The target is 6-carboxy-5,6,7,8-tetrahydropterin synthase.

Target sequence: MAYQLIFERRFVMGHRLISGSSLQCSIPHGHNEYIKIYLAPKEQHRLDGNENFVELFKKAKKKWHHFIDNILDHTLQLAHNDPLIDYFKEHEPTQLSRLVITQGDPTTEMLCACLMSKLQAFLNYDNSPLHCVQFELQETPTNTVTLTGINAFTSVLPKAVIKKSQATSTSPTHWWERHDFSINDLKPQLITHPNLTH

Starting minibinder: SFVDEIEAEYNEMAAFDPESDAIQEAVLTLEFAIILARRGGPEWLRRYFPDYREYFEELLRDPEGLSRRDKRLIRRALRRMERVVRRS

Co-folded model of the target and the binder:
């Protein structure tokens, strides 16, 4: 019998999709998103008869809820080729830290895969005894995207096209593979994000 | 200024943030409208006002969890945005 730790958290974000039949950009508009994560121990462990799982629950929540509440909440999600990115670079550079940038349109299934990948990157870096076995992202009461299976995001995320100049980085190429609090891969030229830490 | 008038609606809606998830969606939509209109000016709002109207009207037509107060706030914000667009 395996225990699972299940955590729920809500955030609000804006997004727009640019792939479609319209030649005009749509407006950025808000959505509530509800995350449900399922964490399981990598190895089966007996309860110790003392603290049992108390500290395990605390540690599992701490970084994940901080990322949701302080980094992901109130962001704008854009496709990597959305012309609004250049608008923010030119006119609103202080807002660049609020952009979540995905490869292609920031659909619910794309965000679900990115966030499951990010969560697992946090767990791996922290040497957590837990891994994510299921990630749910609910957009409406009747529409939920669920990704099930250890590292299931690896088979669904788009493959990166890596050029030689991009391969000089010592970090993973995409923000969703990194254990930091980044949410995009924009170069950190003049951007200051107060909550971006290792 | 026209951005200041829309920002006043944003601030009033944001004061009720804790009670309504639907209001938080509307508040964030207004925030990004303000950010984009600040440099795009009244012309940006005029060009995209039909899309903002459709967004808010859709929110009003299918309002799970919207109180009478939430609906009043959304309608007032839409009227304010329309008035700003006409003036510019």
């Amino acid at each position: 019998m395996a225990y699972q730790l299940i955590f729920e958290r809500r955030f609000v974000m804006g997004h727009r999709l640019i792939s479609g039949s319209s030649l005009q950009c749509s407006i950025p508009h808000g959505h509530n998103e509800y995350i449900k994560i399922y964490l399981a121990p990598k190895e089966q462990h007996r309860l110790d008869g003392n603290e049992n799982f108390v500290e395990l629950f605390k540690k599992a929540k701490k970084k994940w809820h901080h990322f949701i509440d302080n980094i992901l909440d109130h962001t704008l999600q854009l496709a990597h080729n959305d012309p609004l990115i250049d608008y923010f670079k030119e006119h609103e550079p202080t807002q660049l830290s609020r952009l979540v940038i995905t490869q292609g349109d920031p659909t619910t299934e794309m965000l679900c895969a990115c966030l499951m990948s990010k969560l697992q990157a946090f767990l791996n870096y922290d040497n957590s005894p837990l891994h994510c076995v299921q990630f749910e992202l609910q957009e409406t009461p009747t529409n939920t995207v669920t990704l099930t299976g250890i590292n299931a995001f690896t088979s669904v995320l788009p493959k990166a096209v890596i050029k030689k100049s991009q391969a000089t980085s010592t970090s993973p190429t995409h923000w969703w593979e990194r254990h930091d609090f980044s949410i995009n891969d924009l170069k950190p030229q003049l951007i200051t994000h107060p909550n971006l830490t290792h | 200024s026209f951005v200041d008038e829309i920002e006043a609606e944003y601030n009033e809606m944001a004061a009720f943030d804790p009670e309504s998830d639907a209001i938080q969606e509307a508040v964030l939509t207004l925030e990004f409208a303000i950010i984009l209109a600040r440099r795009g000016g009244p012309e940006w709002l005029r060009r995209y006002f039909p899309d903002y109207r459709e967004y808010f009207e859709e929110l009003l037509r299918d309002p799970e969890g919207l109180s009478r107060r939430d609906k009043r706030l959304i309608r007032r914000a839409l009227r304010r945005m329309e008035r700003v667009v006409r003036r510019s």

All structures and binding effects described here are computed predictions, not laboratory measurements.

## Candidate 1: D21E, Q24L, I35V

The starting design is our template, the best design so far, and it receives D21E, Q24L and I35V. Its Asp21 forms a salt bridge with target Arg10 and hydrogen bonds with Asn32 and Tyr34. Binder Gln24 also bonds to that arginine, while Ile35 rests against target Phe88 and Glu92.

Together, the substitutions are expected to reduce affinity sharply, and no reliable binding pose emerges. Leucine cannot replace the glutamine's hydrogen bond and valine offers less surface than isoleucine, so either may contribute.

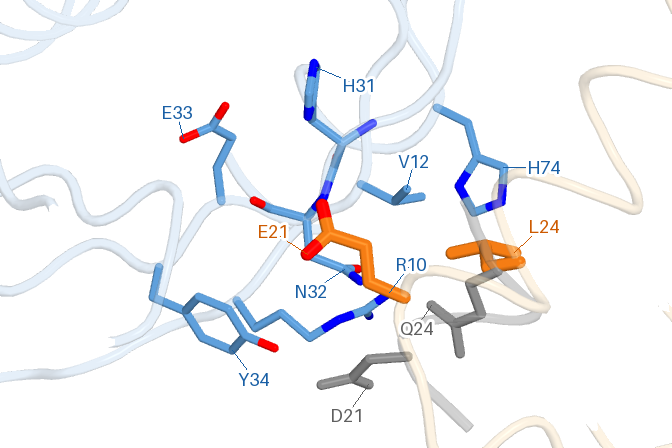
D21E and Q24L laid onto the earlier design's pose, with old side chains gray, new ones orange and target residues, including Arg10, Asn32 and Tyr34, blue. The close-ups each come from a single predicted structure, whose polar contacts are dashed; the text follows the consensus of the predictions, so the two can differ.

## Candidate 2: F32N, L36I, D51Y

Next come F32N, L36I and D51Y. The binder's Phe32 lies against target Pro28, Leu76 and Arg98, its Leu36 against target Pro28 and Tyr87, and its Asp51 against target Ile27.

A large reduction in affinity is expected, with the binder's placement left uncertain. Putting a small, polar asparagine on a mostly hydrophobic patch is one plausible cause.

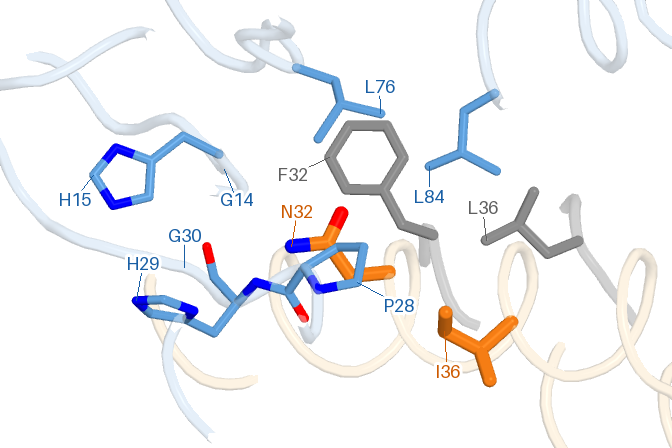
F32N and L36I near target Pro28, Leu76 and Leu84.

## Candidate 3: E25D, L28F

E25D shortens a glutamate that lies along target Gly30, His31 and Asn32 and hydrogen bonds to the last. L28F enlarges a leucine nestled against target Val12, Met13 and His74.

This pair is expected to reduce affinity greatly. There is no dependable structure to inspect, but lost reach, added bulk or both could be responsible.

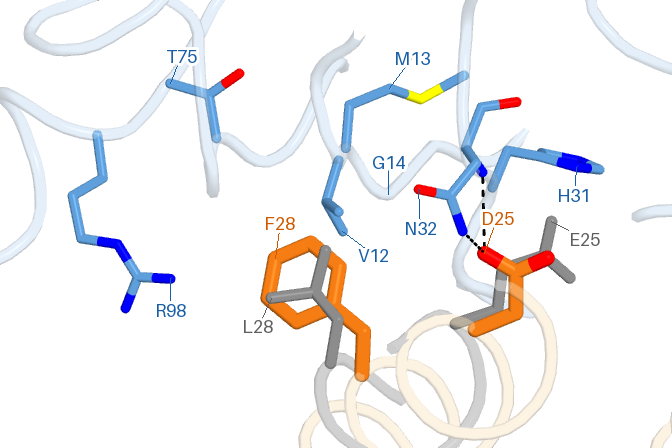
L28F and E25D beside target Val12, Met13, His31 and Asn32.

## Candidate 4: D51G, E64L

D51G removes the side chain touching target Ile27, and E64L replaces a loop glutamate that only grazes target Pro141.

The combination is expected to enhance affinity and becomes the template. Gly51 makes only faint contact and Leu64 none that lasts. However, binder Glu54 now hydrogen bonds to the backbone of target Leu23 and Gln24, and binder Leu36 reaches target Leu84. Glycine may let the binder's third helix settle closer, though neither substitution is tested alone.

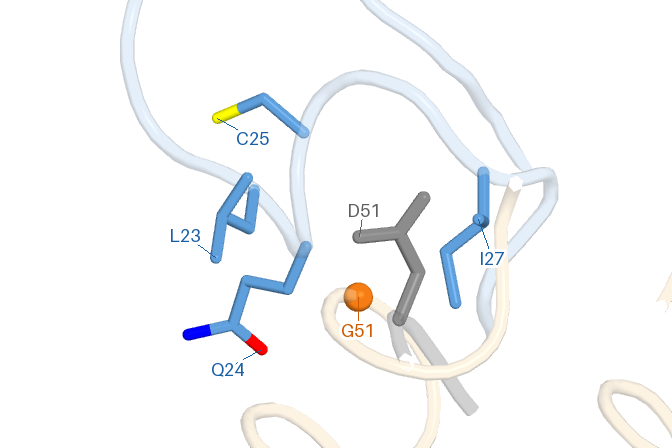
D51G facing target Leu23, Gln24 and Ile27.

## Candidate 5: E25D

Here E25D appears by itself. The template's Glu25 touches target Gly30 and His31 and hydrogen bonds to both the backbone and side chain of target Asn32.

Removing this one methylene group is expected to reduce affinity severely, and no convincing complex forms. Since the charge is unchanged, the likely problem is reaching those hydrogen bond partners.

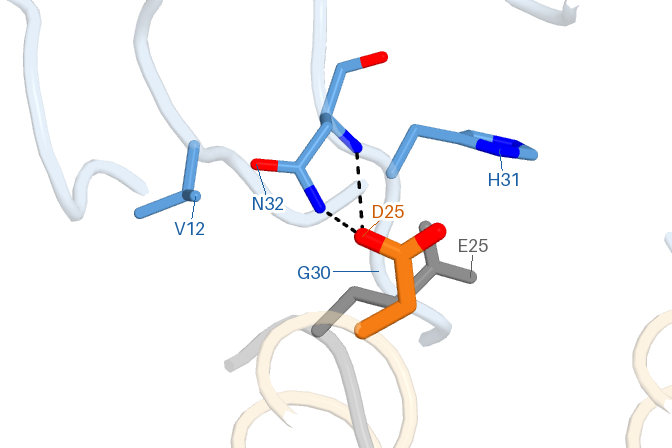
E25D next to target Gly30, His31 and Asn32.

## Candidate 6: L28E

L28E puts a charge where leucine meets target Val12, Met13 and His74.

The expected result is much lower affinity. Glu28 gains a hydrogen bond to target His74 and a salt bridge to Arg98, but stops packing against Met13 and His74. Binder Asp21 also loses its salt bridge. The new polar contacts probably cannot repay the cost of stripping water from a carboxylate in this greasy spot.

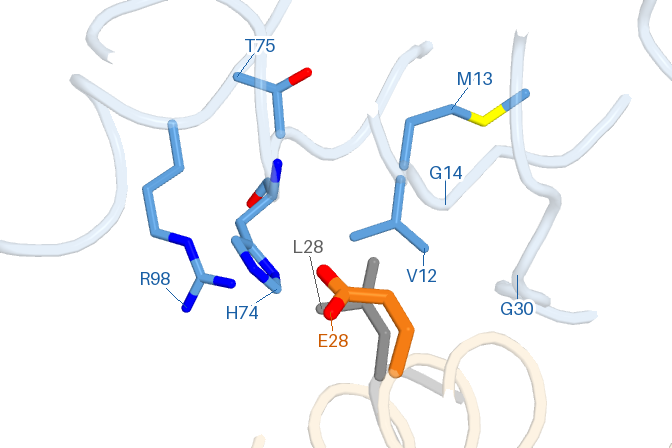
L28E among target Val12, Met13, His74 and Arg98.

## Candidate 7: D21Y, F32W, P50E

This candidate combines D21Y, F32W and P50E. Binder Asp21 bonds to target Arg10, Asn32 and Tyr34, Phe32 covers the patch around target Leu76, and Pro50 brushes target Leu23.

Predicted affinity falls steeply. Tyr21 trades the polar network for contact with target Pro141, Trp32 shifts toward target Met13, Gly14 and His74, and Glu50 finds no stable partner. The lost bonds may outweigh anything the larger rings add.

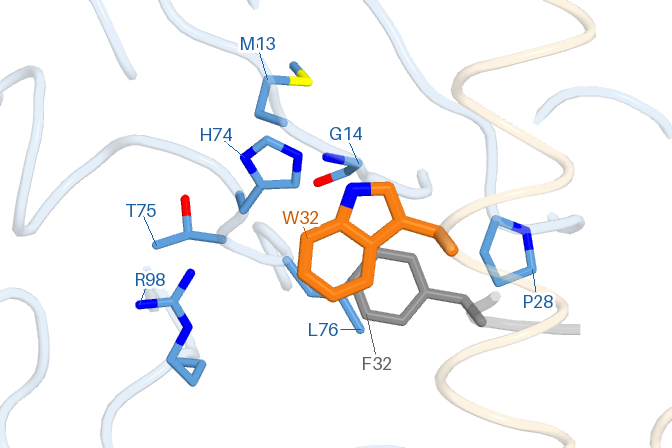
F32W with target Met13, His74, Thr75 and Leu76.

## Candidate 8: E58Q

E58Q neutralizes a glutamate that hydrogen bonds to target Gln24.

Affinity is expected to stay about the same, so the template is kept. Gln58 only skims its former partner, while binder Tyr55 gains a bond to the backbone of target Gly30. The original bond may be worth little, or the new one may offset it.

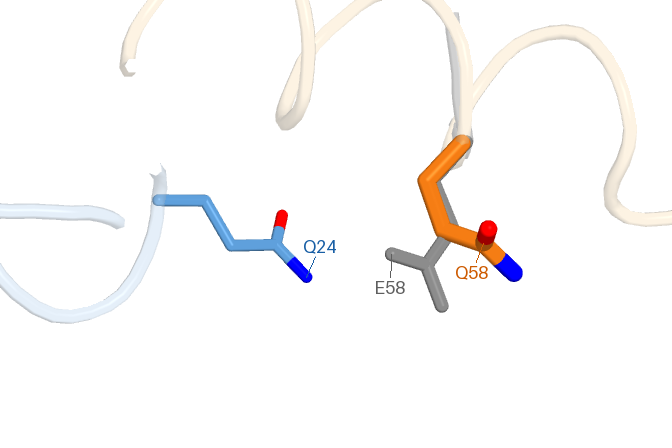
E58Q opposite target Gln24.

## Candidate 9: L28N, E31L

L28N changes the leucine on target Val12, Met13 and His74, while E31L replaces the glutamate that forms a salt bridge with target Arg98.

These changes are expected to reduce affinity substantially, and the binder has no well-defined pose. Both may be mismatches, with a polar group facing hydrophobic residues and a hydrophobic group facing a charge.

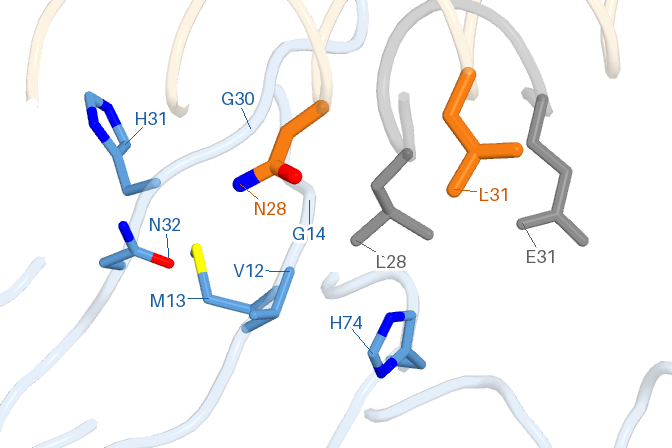
L28N and E31L near target Val12, Met13 and His74.

## Candidate 10: D21E, E54K

D21E lengthens the acid bonded to target Arg10, Asn32 and Tyr34. E54K reverses the charge of the residue bonded to the backbone of target Leu23 and Gln24.

Little change in affinity is expected, and neither substitution is carried forward. Glu21 preserves the salt bridge and hydrogen bonds, while Lys54 loses its bonds but still leans on target Gln24. This apparent tolerance suggests that candidate 1 suffers mainly from its other substitutions.

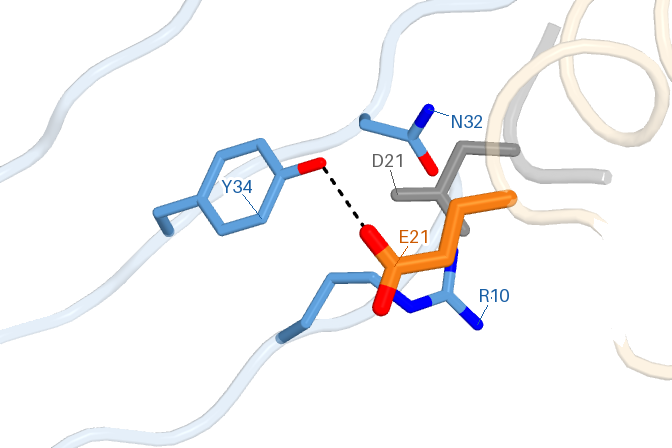
D21E alongside target Arg10, Asn32 and Tyr34.

## Candidate 11: E25A, L36R, Y48F

The substitutions are E25A, L36R and Y48F. In the template, Glu25 bonds to target Asn32, Leu36 contacts target Pro28, Leu84 and Tyr87, and Tyr48 touches target Ile27.

The trio is expected to reduce affinity markedly. Phe48 keeps its contact, but Ala25 loses the hydrogen bonds and Arg36 sits near the target's like-charged Arg16. Missing bonds and repulsion are both reasonable suspects.

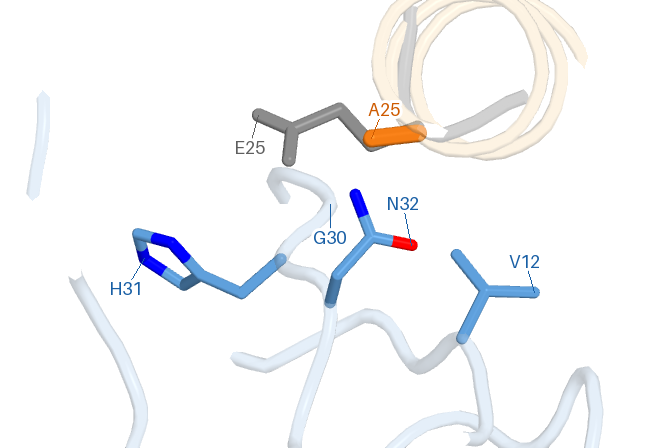
E25A beside target Gly30, His31 and Asn32.

## Candidate 12: E25R, T29S

E25R swaps the acid bonded to target Asn32 for a long, positive side chain. T29S trims a threonine that touches target His29 and bonds to the backbone of Gly30.

A steep loss of affinity is predicted, without a trustworthy pose. Arginine probably cannot stand in for glutamate as a hydrogen bond acceptor, while serine's share of the effect is unknown.

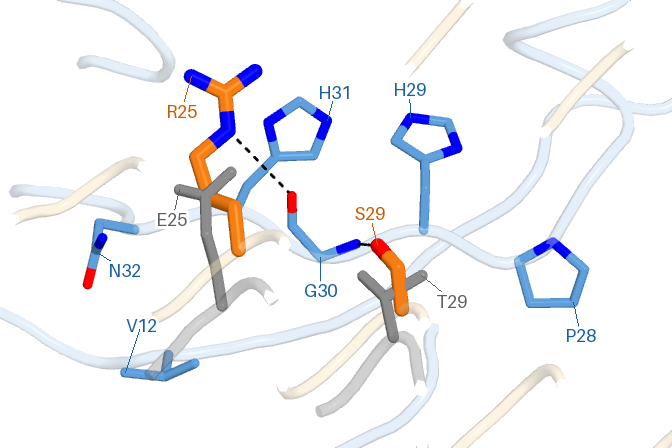
E25R and T29S along target His29, Gly30, His31 and Asn32.

## Candidate 13: E25D, E31Y

E25D and E31Y alter the glutamates that engage target Asn32 and Arg98, respectively.

Affinity is expected to drop far below the template's, and the binding geometry is unresolved. E25D does this alone, so we learn little about the tyrosine.

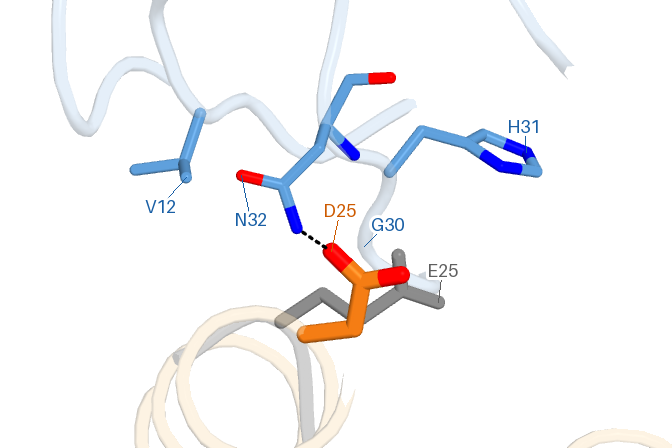
E25D with target Val12, Gly30, His31 and Asn32.

## Candidate 14: L28I

L28I moves the branch point of the side chain facing target Val12, Met13 and His74.

This substitution is expected to enhance affinity, and it joins the template. Ile28 keeps the same partners. Binder Phe32 shifts from target Pro28 to Thr75, and binder Tyr55 both touches and hydrogen bonds to target Gly30. Isoleucine retains leucine's size and hydrophobicity, and its shape may seat the surrounding residues better.

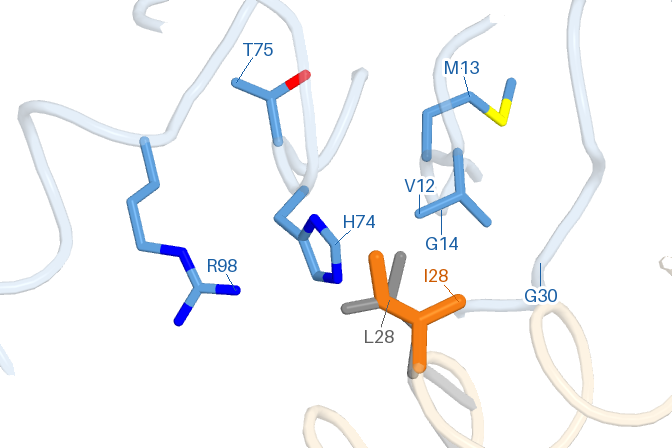
L28I against target Val12, Met13 and His74.

## Candidate 15: V27A, R39H, Y48N

V27A, R39H and Y48N each shrink a side chain. Binder Val27 has no persistent target contact, Arg39 lies against target Tyr87 and His91, and Tyr48 meets target Ile27.

Enhanced affinity is expected, so all three enter the template. His39 and Asn48 keep their predecessors' partners, and Ala27 still has none. The contacts do not explain the gain.

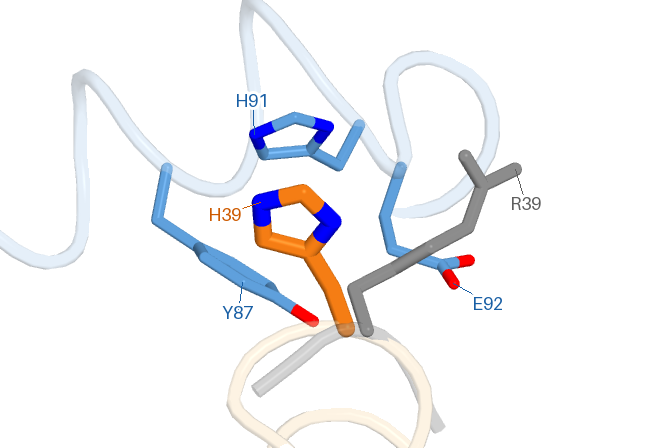
R39H near target Tyr87, His91 and Glu92.

## Candidate 16: E31Q, F32L

E31Q neutralizes the partner of target Arg98, and F32L replaces the ring now resting on target Thr75, Leu76, Phe88 and Arg98.

The pair is expected to reduce affinity strongly. Gln31 has no lasting contact, and Leu32 reaches only target Pro28 and Leu76. Both positions let go of target Arg98, which may account for the decline.

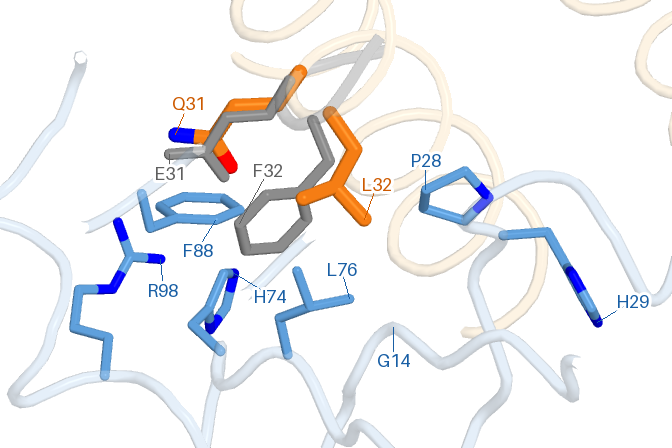
F32L and E31Q with target Pro28, Leu76, Phe88 and Arg98.

## Candidate 17: E31I, F32M

E31I puts a hydrocarbon in place of the acid paired with target Arg98. F32M exchanges the neighboring ring, on target Leu76 and Phe88, for a flexible chain.

Much weaker binding is predicted, and the binder cannot be placed reliably. Hydrophobicity alone seems a poor replacement for a charge beside an aromatic ring.

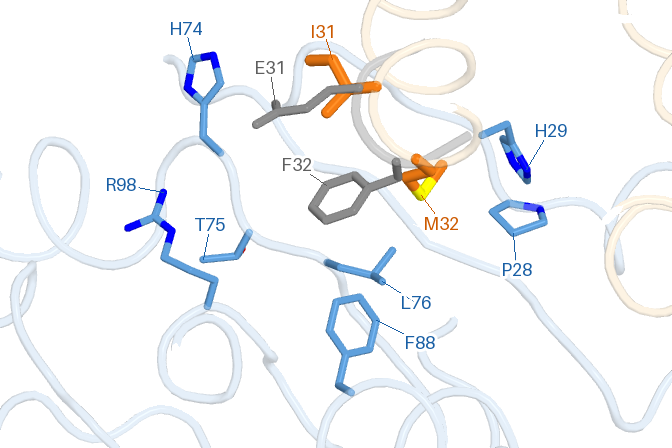
F32M and E31I near target Thr75, Leu76, Phe88 and Arg98.

## The resulting design

Candidate 15 is the best overall. It carries V27A, L28I, R39H, Y48N, D51G and E64L, which together are expected to enhance affinity greatly over the starting design, and its interface is modelled with confidence.

Final sequence: SFVDEIEAEYNEMAAFDPESDAIQEAAITLEFAIILARHGGPEWLRRNFPGYREYFEELLRDPLGLSRRDKRLIRRALRRMERVVRRS

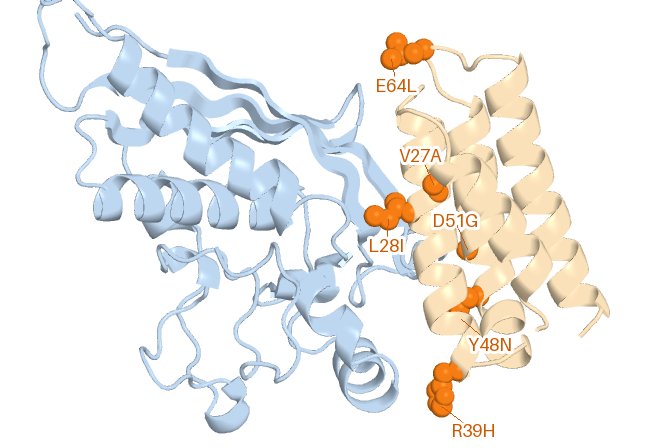
The whole final complex, with the target pale blue, the binder pale orange and side chains that differ from the start as orange spheres.

## What this target wants

The predictions favor an interface built on the binder's second helix. The clearest preferences are glutamate at position 25, long enough to bond with target Asn32, and a medium-sized hydrophobic residue at 28, preferably isoleucine, against target Val12, Met13 and His74.

Evidence from combined substitutions also favors an acid of either length at binder position 21, Glu31 and Phe32 for the target's Arg98 and Leu76 region, and Leu36 against target Leu84 and Tyr87. The binder's Gln24, Thr29 and Tyr55 supply further hydrogen bonds, while its positions 39, 48, 51, 54 and 58 appear more forgiving.

The predictions argue against shortening binder Glu25 or placing an acid at 28. More tentatively, they also discourage removing the charge at 31, replacing the phenylalanine at 32, or putting a positive charge at 36, close to target Arg16.